# Mutating a minibinder against 7-alpha-hydroxysteroid dehydrogenase

The target is 7-alpha-hydroxysteroid dehydrogenase from Gammaproteobacteria.

Target sequence: MITQSLLSLTDKTALVTGGAAGIGKASALILAQAGANVMIADLNLEAAEHTAEEIKKLTGRNIEYVACNILQDDQLVNAVNKTIETFGQIHILVNNAGGGRWP

Starting binder: MKIKEKKPKIKIKKGDEIEEKEVTVRVGEGVEAEVSHDPDTNIIIIDLYPDPDDPDPLFPYLDVRFN

Predicted complex (target, then binder):
Amino acid sequence: MITQSLLSLTDKTALVTGGAAGIGKASALILAQAGANVMIADLNLEAAEHTAEEIKKLTGRNIEYVACNILQDDQLVNAVNKTIETFGQIHILVNNAGGGRWP
Amino acid sequence: MKIKEKKPKIKIKKGDEIEEKEVTVRVGEGVEAEVSHDPDTNIIIIDLYPDPDDPDPLFPYLDVRFN
């Protein structure tokens, strides 16, 4: 049984850059376990898809993915817009891919 | 596993109002987090990077709470 205190991020939406592997993947998993919708953004679209499917199977949450090179400002903006289109809003950006700048 | 906790206070625009919230961010050993807020989009930005003294964490952990 899941309580609201275990789901501290219920109704929150997170975008995780570099989310297909490593610390990004672990962060996406934990955010999803806390109740968040999660968008996995990664330069490697195939890896992002695989990670999103894995986390969806593990948590049962709404996990989606998008290709994103965070060093390209328009791609990060596109990833944010895609997150809003998919989940209705965005609350949290986890910047794990390095060097990117949110305009 | 040690958990590091940060509780920054941020100002979030909600229409014409400014709401101050305390955001609790907990990270595991080997990961550092910096928390900021973009007032134009109201996005909470969490910048994750390896702790330079422990660059290979066994189990990264991140917990975020809006209070």

Every structure and every verdict on binding here comes from computation, not from experiment.

1. What does I44V+L62E+V64S do to the starting design? Binder I44 makes backbone hydrogen bonds with target H91 and L93, L62 rests against target L31, and V64 grazes target S8, L9 and I92. Prediction: binding is greatly reduced, and the starting sequence remains the working design. The binder finds no reliable placement. Polar side chains facing a greasy patch are a plausible cause.

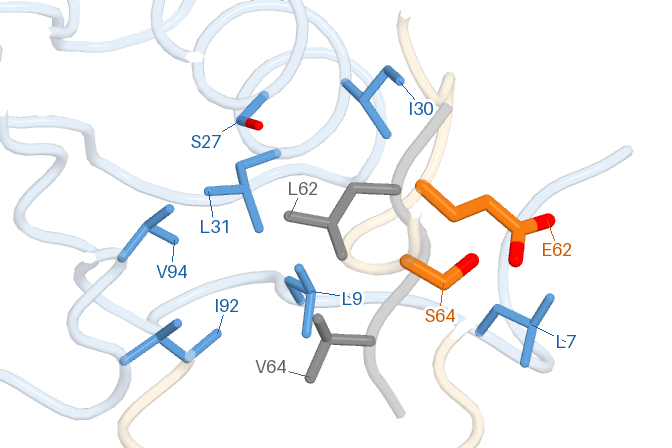
L62E and V64S near target L9, L31 and I92, with old side chains gray, new ones orange and target residues blue. Each close-up shows one of several predicted models, with close polar atoms joined by dashes; a bond that most other predictions lack is treated as absent in the text.

2. How does L58P+F66I fare? Binder L58, in a loop, has no lasting contact, while F66, on the last strand, lies against target L9, K12 and I92. Prediction: binding is improved, and both mutations enter the working design. P58 meets target W102 and P103, and I66 keeps L9 and I92. Binder V31 also reaches W102. Proline may stiffen the loop while offering a ring that sits well on tryptophan.

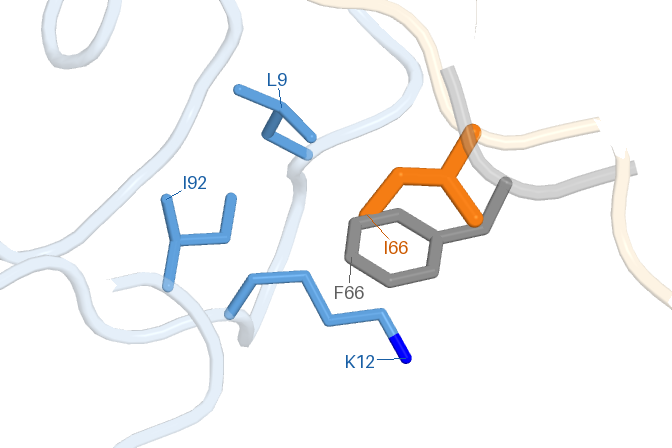
F66I beside target L9, K12 and I92.

3. What follows from Y61R+I66M? Binder loop residue Y61 leans on target I30, and I66 on target L9 and I92. Prediction: the pair reduces binding and is dropped. R61 has no steady partner, and M66 only brushes target K12. Binder V31, P50 and P58 leave target W102, though D38 and I43 reach it. The flexible replacements probably cover the nonpolar helix surfaces less well.

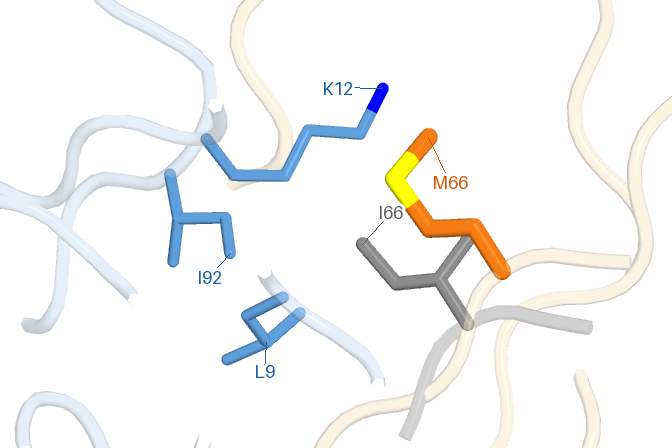
I66M with target L9, K12 and I92.

4. What is the effect of I44M+I45A? Both sit in the binder strand that pairs with the target's strand: I44 bonds to the backbone of target H91 and L93, and I45 contacts the L93 side chain. Prediction: binding falls sharply, so neither is kept. M44 retains the backbone bonds and adds target I92, but A45 hardly reaches L93, and binder I43 loses I92 and L93. Strand pairing apparently needs side-chain packing to support it.

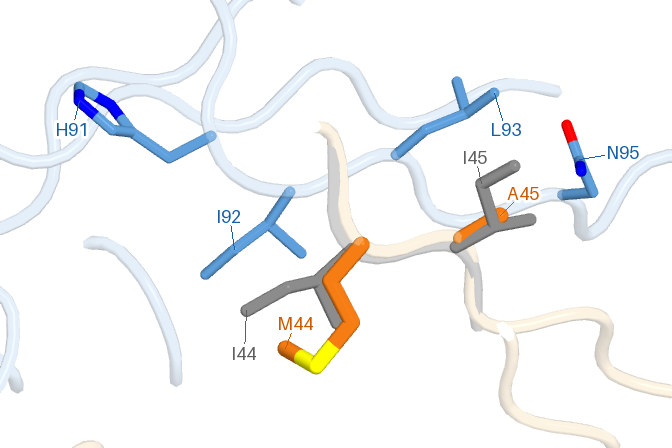
I44M and I45A along target H91, I92, L93 and N95.

5. What happens with I44A+D47S+L62F? Binder I44 pairs with target H91 and L93, D47 hydrogen-bonds to target N95, and L62 now touches target S27 and V94. Prediction: a large reduction in binding, and the working design stands. A44 still pairs, and F62 spreads over target S27, I30 and L31. However, S47 loses the N95 bond, and binder V31, P50 and P58 leave target W102. These losses may outweigh the added helix packing.

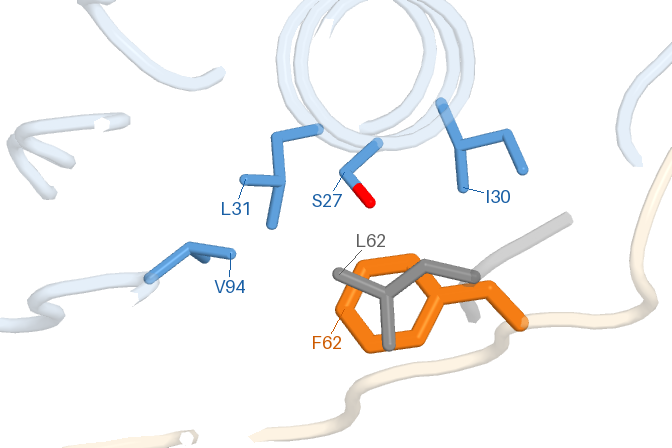
L62F among target S27, I30, L31 and V94.

6. Where does I43M+L62N+D63S lead? Binder I43 nestles against target I90, I92 and L93, L62 meets target S27 and V94, and D63 skims target I30. Prediction: binding is much reduced, and the variant is discarded. No dependable complex emerges. As in trial 1, position 62 turns polar, which may matter, although losing the branched side chain at 43 could also contribute.

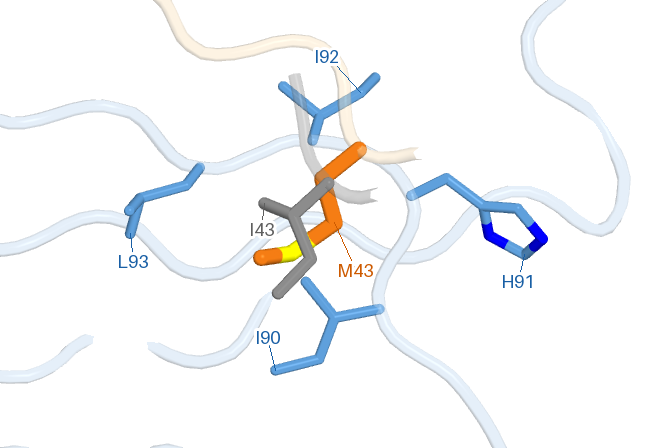
I43M next to target I90, H91, I92 and L93.

7. What comes of Y49E+Y61E? Binder Y49, on the pairing strand, lightly touches target W102, and Y61 lies on target I30. Prediction: reduced binding rules out both. E49 forms a salt bridge with target R101, but E61 scarcely meets I30, and binder V31, P50 and P58 part from W102. An exposed charge pair probably repays little of the lost nonpolar contact.

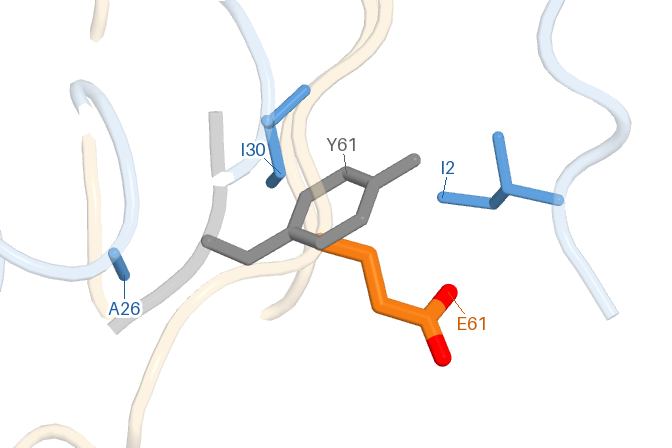
Y61E near target A26 and I30.

8. How does the design respond to I46K+L48E+F59R? Binder I46 bonds to the backbone of target L93 and N95, and L48 to that of N95. Both press on target V94, L48 also meets target N96, and loop residue F59 grazes target I23. Prediction: binding drops steeply, and nothing is carried forward. The complex cannot be modelled with confidence. Burying charges against V94 would be costly, since they must shed their water.

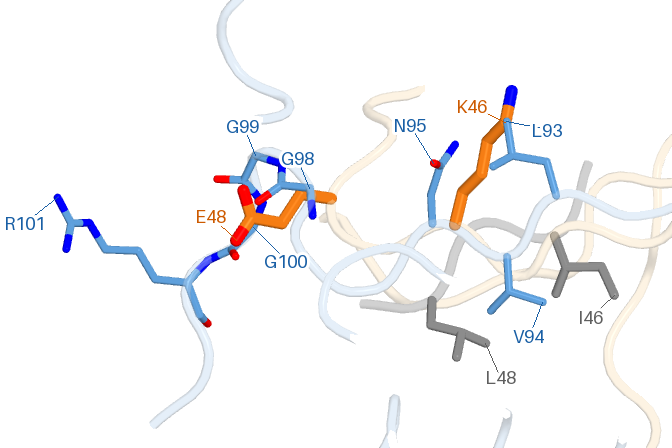
L48E and I46K, laid onto the earlier design's pose, by target L93, V94 and N95.

9. What does L48I+P50G+P60V bring? Binder L48 contacts target V94, N95 and N96, P50 rests on target W102, and loop residue P60 on target I23. Prediction: binding is essentially unchanged, and the working design stays. The binder shifts. I48 holds V94 and the N95 backbone bond, while G50 and binder P58 no longer cover W102. V60 spans target I23 and A26, so gains on that helix may offset the losses.

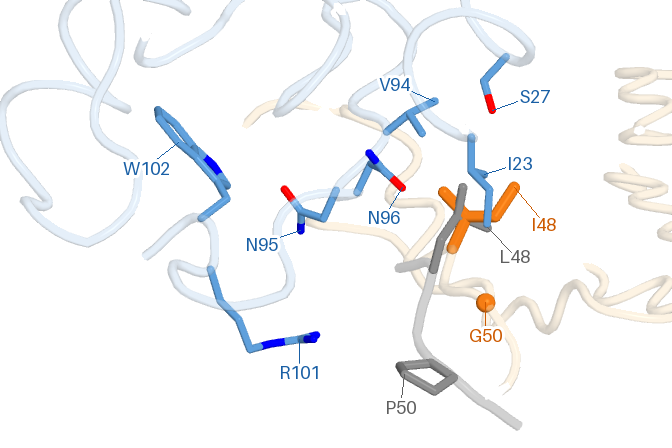
L48I and P50G around target I23, V94, N95 and W102.

10. What results from L48D+V64L? Binder L48 sits on target V94 and N96 and pairs with N95, while V64, on the last strand, touches target L31. Prediction: binding is severely reduced, and the pair is rejected. No trustworthy arrangement appears. With trial 8, this suggests that an acid at 48 suits V94 poorly, though the larger L64 may also crowd its site.

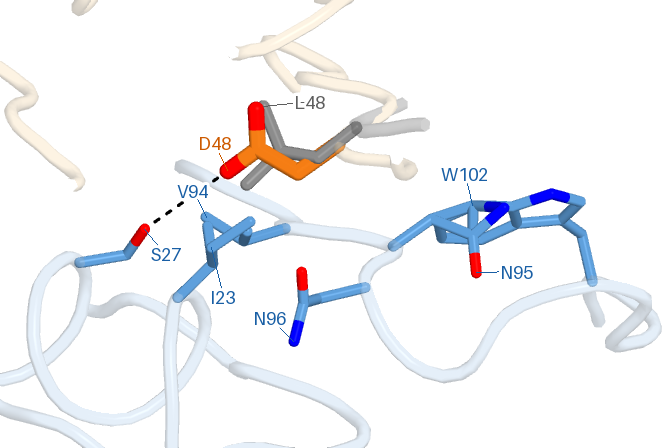
L48D near target V94, N95 and N96.

11. How does D47N+L48Y+P50V compare? Along the binder's pairing strand, D47 hydrogen-bonds to target N95, L48 covers target V94 and N96, and P50 meets target W102. Prediction: these mutations reduce binding and are set aside. N47 keeps the hydrogen bond, and Y48 keeps the old contacts while adding target I23. V50 makes no lasting contact, and binder P58 leaves target W102 and P103, which is the likelier source of the cost.

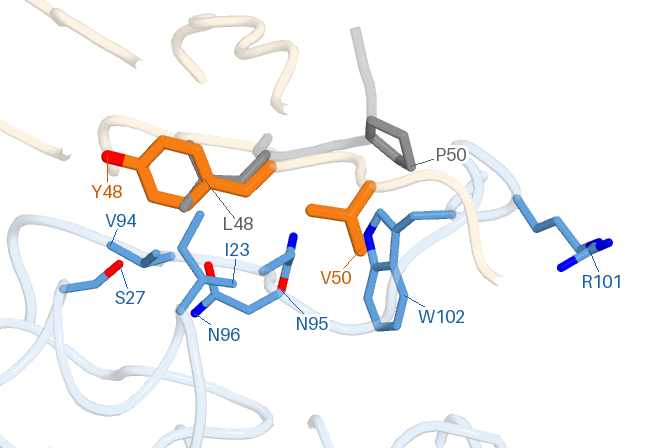
L48Y and P50V with target I23, V94, N96 and W102.

12. What does P8L+P60K+D63E do? Binder P8, on the first strand, has no steady target partner, P60 touches target I23, and D63 brushes target I30. Prediction: improved binding makes this the working design. K60 lies across target G22, I23 and A26, while L8 and E63 make no stable contact. Binder D38, I43 and I45 take up target W102 as V31 and P50 release it. Lysine's long hydrocarbon stem may suit the helix surface, but its contribution is not isolated.

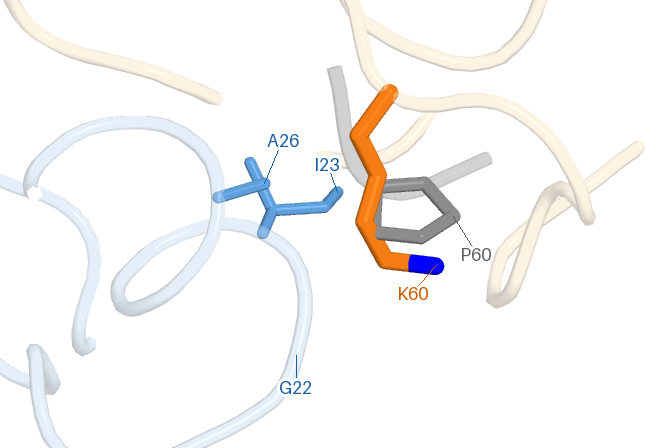
P60K alongside target G22, I23 and A26.

13. What happens with I44F+E63Y+V64Y? Binder I44 pairs with target H91 and L93, E63 has no regular contact, and V64 now fits against target L9 and L31. Prediction: binding suffers a large reduction, and the working design is retained. The binder's position becomes uncertain. Aromatic rings may be too bulky for the spaces that I44 and V64 fill.

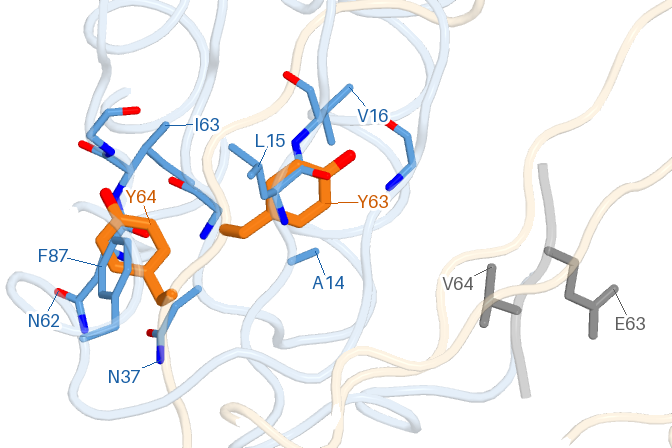
V64Y and E63Y, laid onto the earlier design's pose, near target A14, L15, V16 and V94.

14. What follows from L62W+V64I+R65K? Binder L62 now covers target S27, I30 and L31, V64 meets target L9 and L31, and R65 skims target S5 and S8. Prediction: binding is reduced, so all are dropped. W62 hydrogen-bonds to S27 and keeps I30 but loses L31. I64 makes only glancing contacts, as does K65 with target Q4. The larger residues at 62 and 64 may hold the binder away from L31.

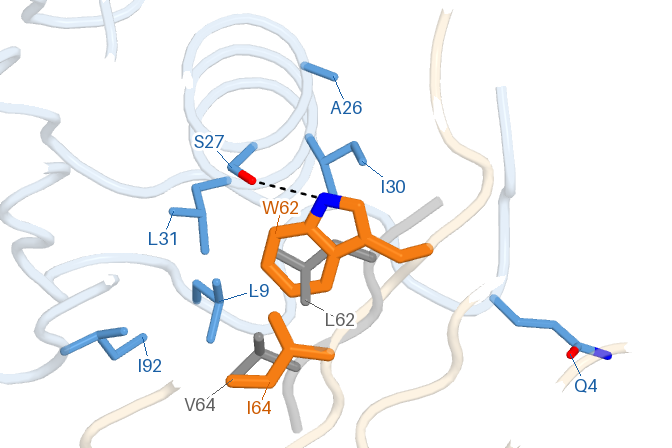
L62W and V64I among target L9, S27, I30 and L31.

15. How does Y49W+E63H fare? Binder Y49 now lies against target R101 and hydrogen-bonds to it, while E63 has no steady partner. Prediction: a reduction in binding leaves the working design in place. W49 gives up R101 and just grazes target I23, H63 gains nothing, and binder K60 slips off target G22 and A26. Tryptophan lacks tyrosine's hydroxyl, which may explain the lost bond.

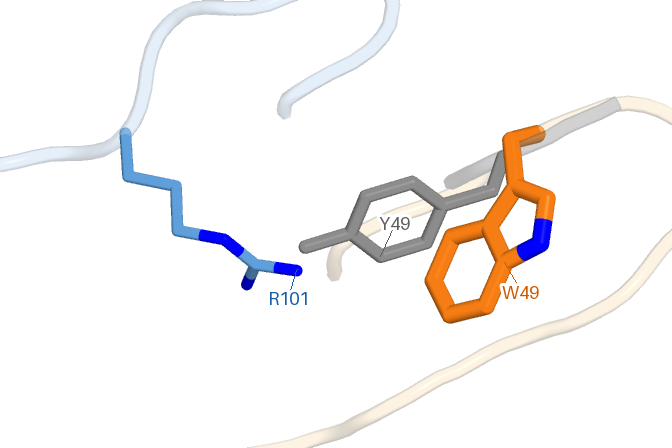
Y49W beside target R101.

16. What is the effect of I44A+I45M+Y61V? Binder I44 pairs with target H91 and L93, I45 contacts target L93 and W102, and Y61 now only brushes target I30. Prediction: binding is strongly reduced, and none is adopted. A44 still pairs, M45 keeps L93 but loses W102, and V61 skims the helix around I30. Binder D47 also loses a salt bridge to target R101. Isoleucine favors strand geometry, so replacing both may loosen the pairing strand.

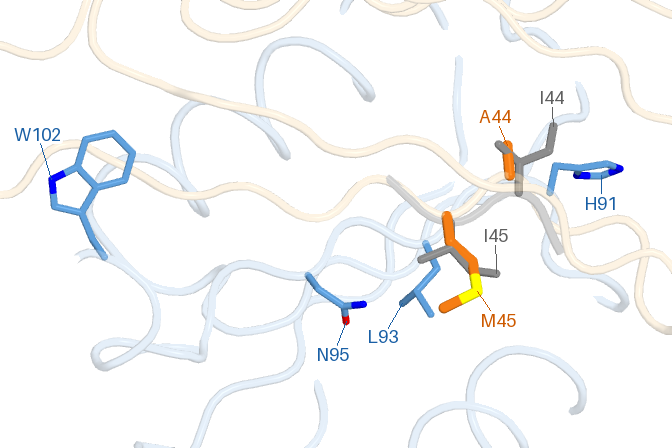
I44A and I45M by target H91, L93 and W102.

17. What comes of L8I+L62P? Binder L8 has no lasting target contact, whereas L62 rests on target S27, I30 and L31. Prediction: binding is reduced, and the leucines stay. I8 likewise has no partner, and P62 keeps only S27. Binder D38 and I45 also lose their hold on target W102. Proline is probably too short to cover the helix as leucine does.

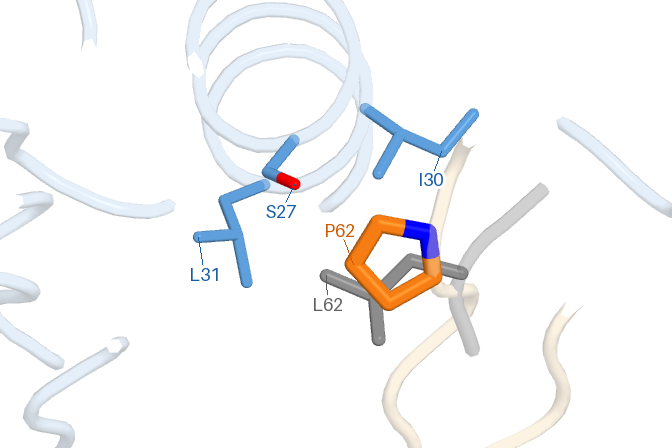
L62P facing target S27, I30 and L31.

18. Where does I46M+D47G lead? Binder I46 pairs with target L93 and N95 and presses on V94, while D47 hydrogen-bonds to N95 and forms a salt bridge with target R101. Prediction: the pair reduces binding and is not kept. The binder moves, and its D38, I43 and I45 leave target W102. M46 preserves the backbone bonds without the V94 packing, and G47 loses both polar links. Glycine may also make the strand too flexible.

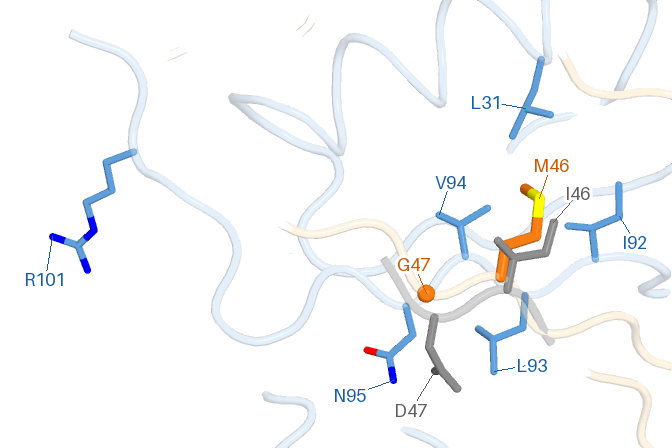
I46M and D47G along target L93, V94, N95 and R101.

19. What does H37F+D56S bring? Neither binder H37, on the third strand, nor loop residue D56 has a steady target contact. Prediction: binding is improved, and both join the working design. The new residues also lack target partners. Elsewhere, binder V31 and P50 return to target W102 and P58 gains I23, while other contacts lapse, including the D38 hydrogen bond to W102. The contacts do not explain the gain, which may come indirectly from the binder's shape.

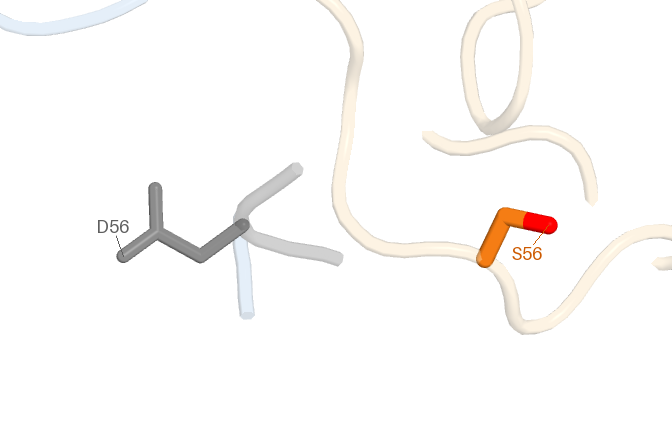
D56S, with the old binder laid onto the new pose and no target residue close enough to draw.

The best design is that of trial 19, carrying P8L+H37F+D56S+L58P+P60K+D63E+F66I. Its predicted binding is greatly improved over the start, and its interface is modelled with confidence.

Final binder: MKIKEKKLKIKIKKGDEIEEKEVTVRVGEGVEAEVSFDPDTNIIIIDLYPDPDDPSPPFKYLEVRIN

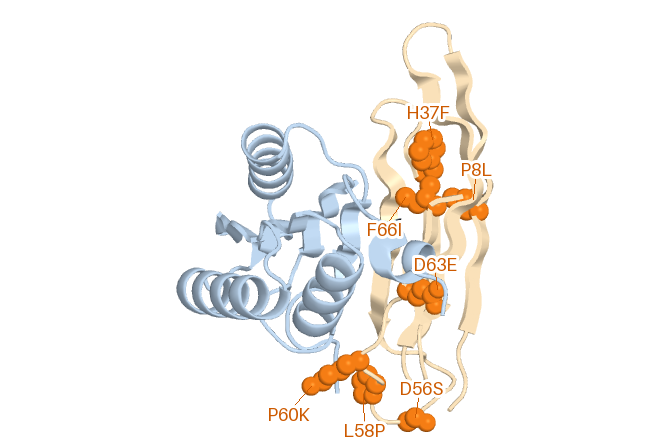
The whole final complex, with the target pale blue, the binder pale orange and side chains that differ from the start as orange spheres.

What does this target want from a binder? Mutations always came in groups, so preferences at single positions are inferences. The predictions favor a strand whose backbone pairs with target H91, L93 and N95 through binder positions 44, 46 and 48. They favor isoleucine at 43 through 46 and leucine, or perhaps isoleucine, at 48, covering target I90, L93 and V94. At 47 they favor a side chain such as aspartate that hydrogen-bonds to target N95.

Around that strand, the predictions favor binder V31, P50 and P58 on target W102, with the prolines also meeting P103, although the tryptophan's partners vary between designs. Against the target's helices, they favor K60 on I23 and moderately sized nonpolar residues nearby: L62 on S27, V64 on L31 and I66 on L9.

The predictions argue against charges at binder positions 46 and 48, polar or bulky replacements at 62 and 64, and trimming the side chains of the pairing strand. Every variant that replaced binder I44 had greatly reduced predicted binding, even when the backbone bonds survived. A new salt bridge or hydrogen bond did not make up for lost packing in the variants that traded one for the other.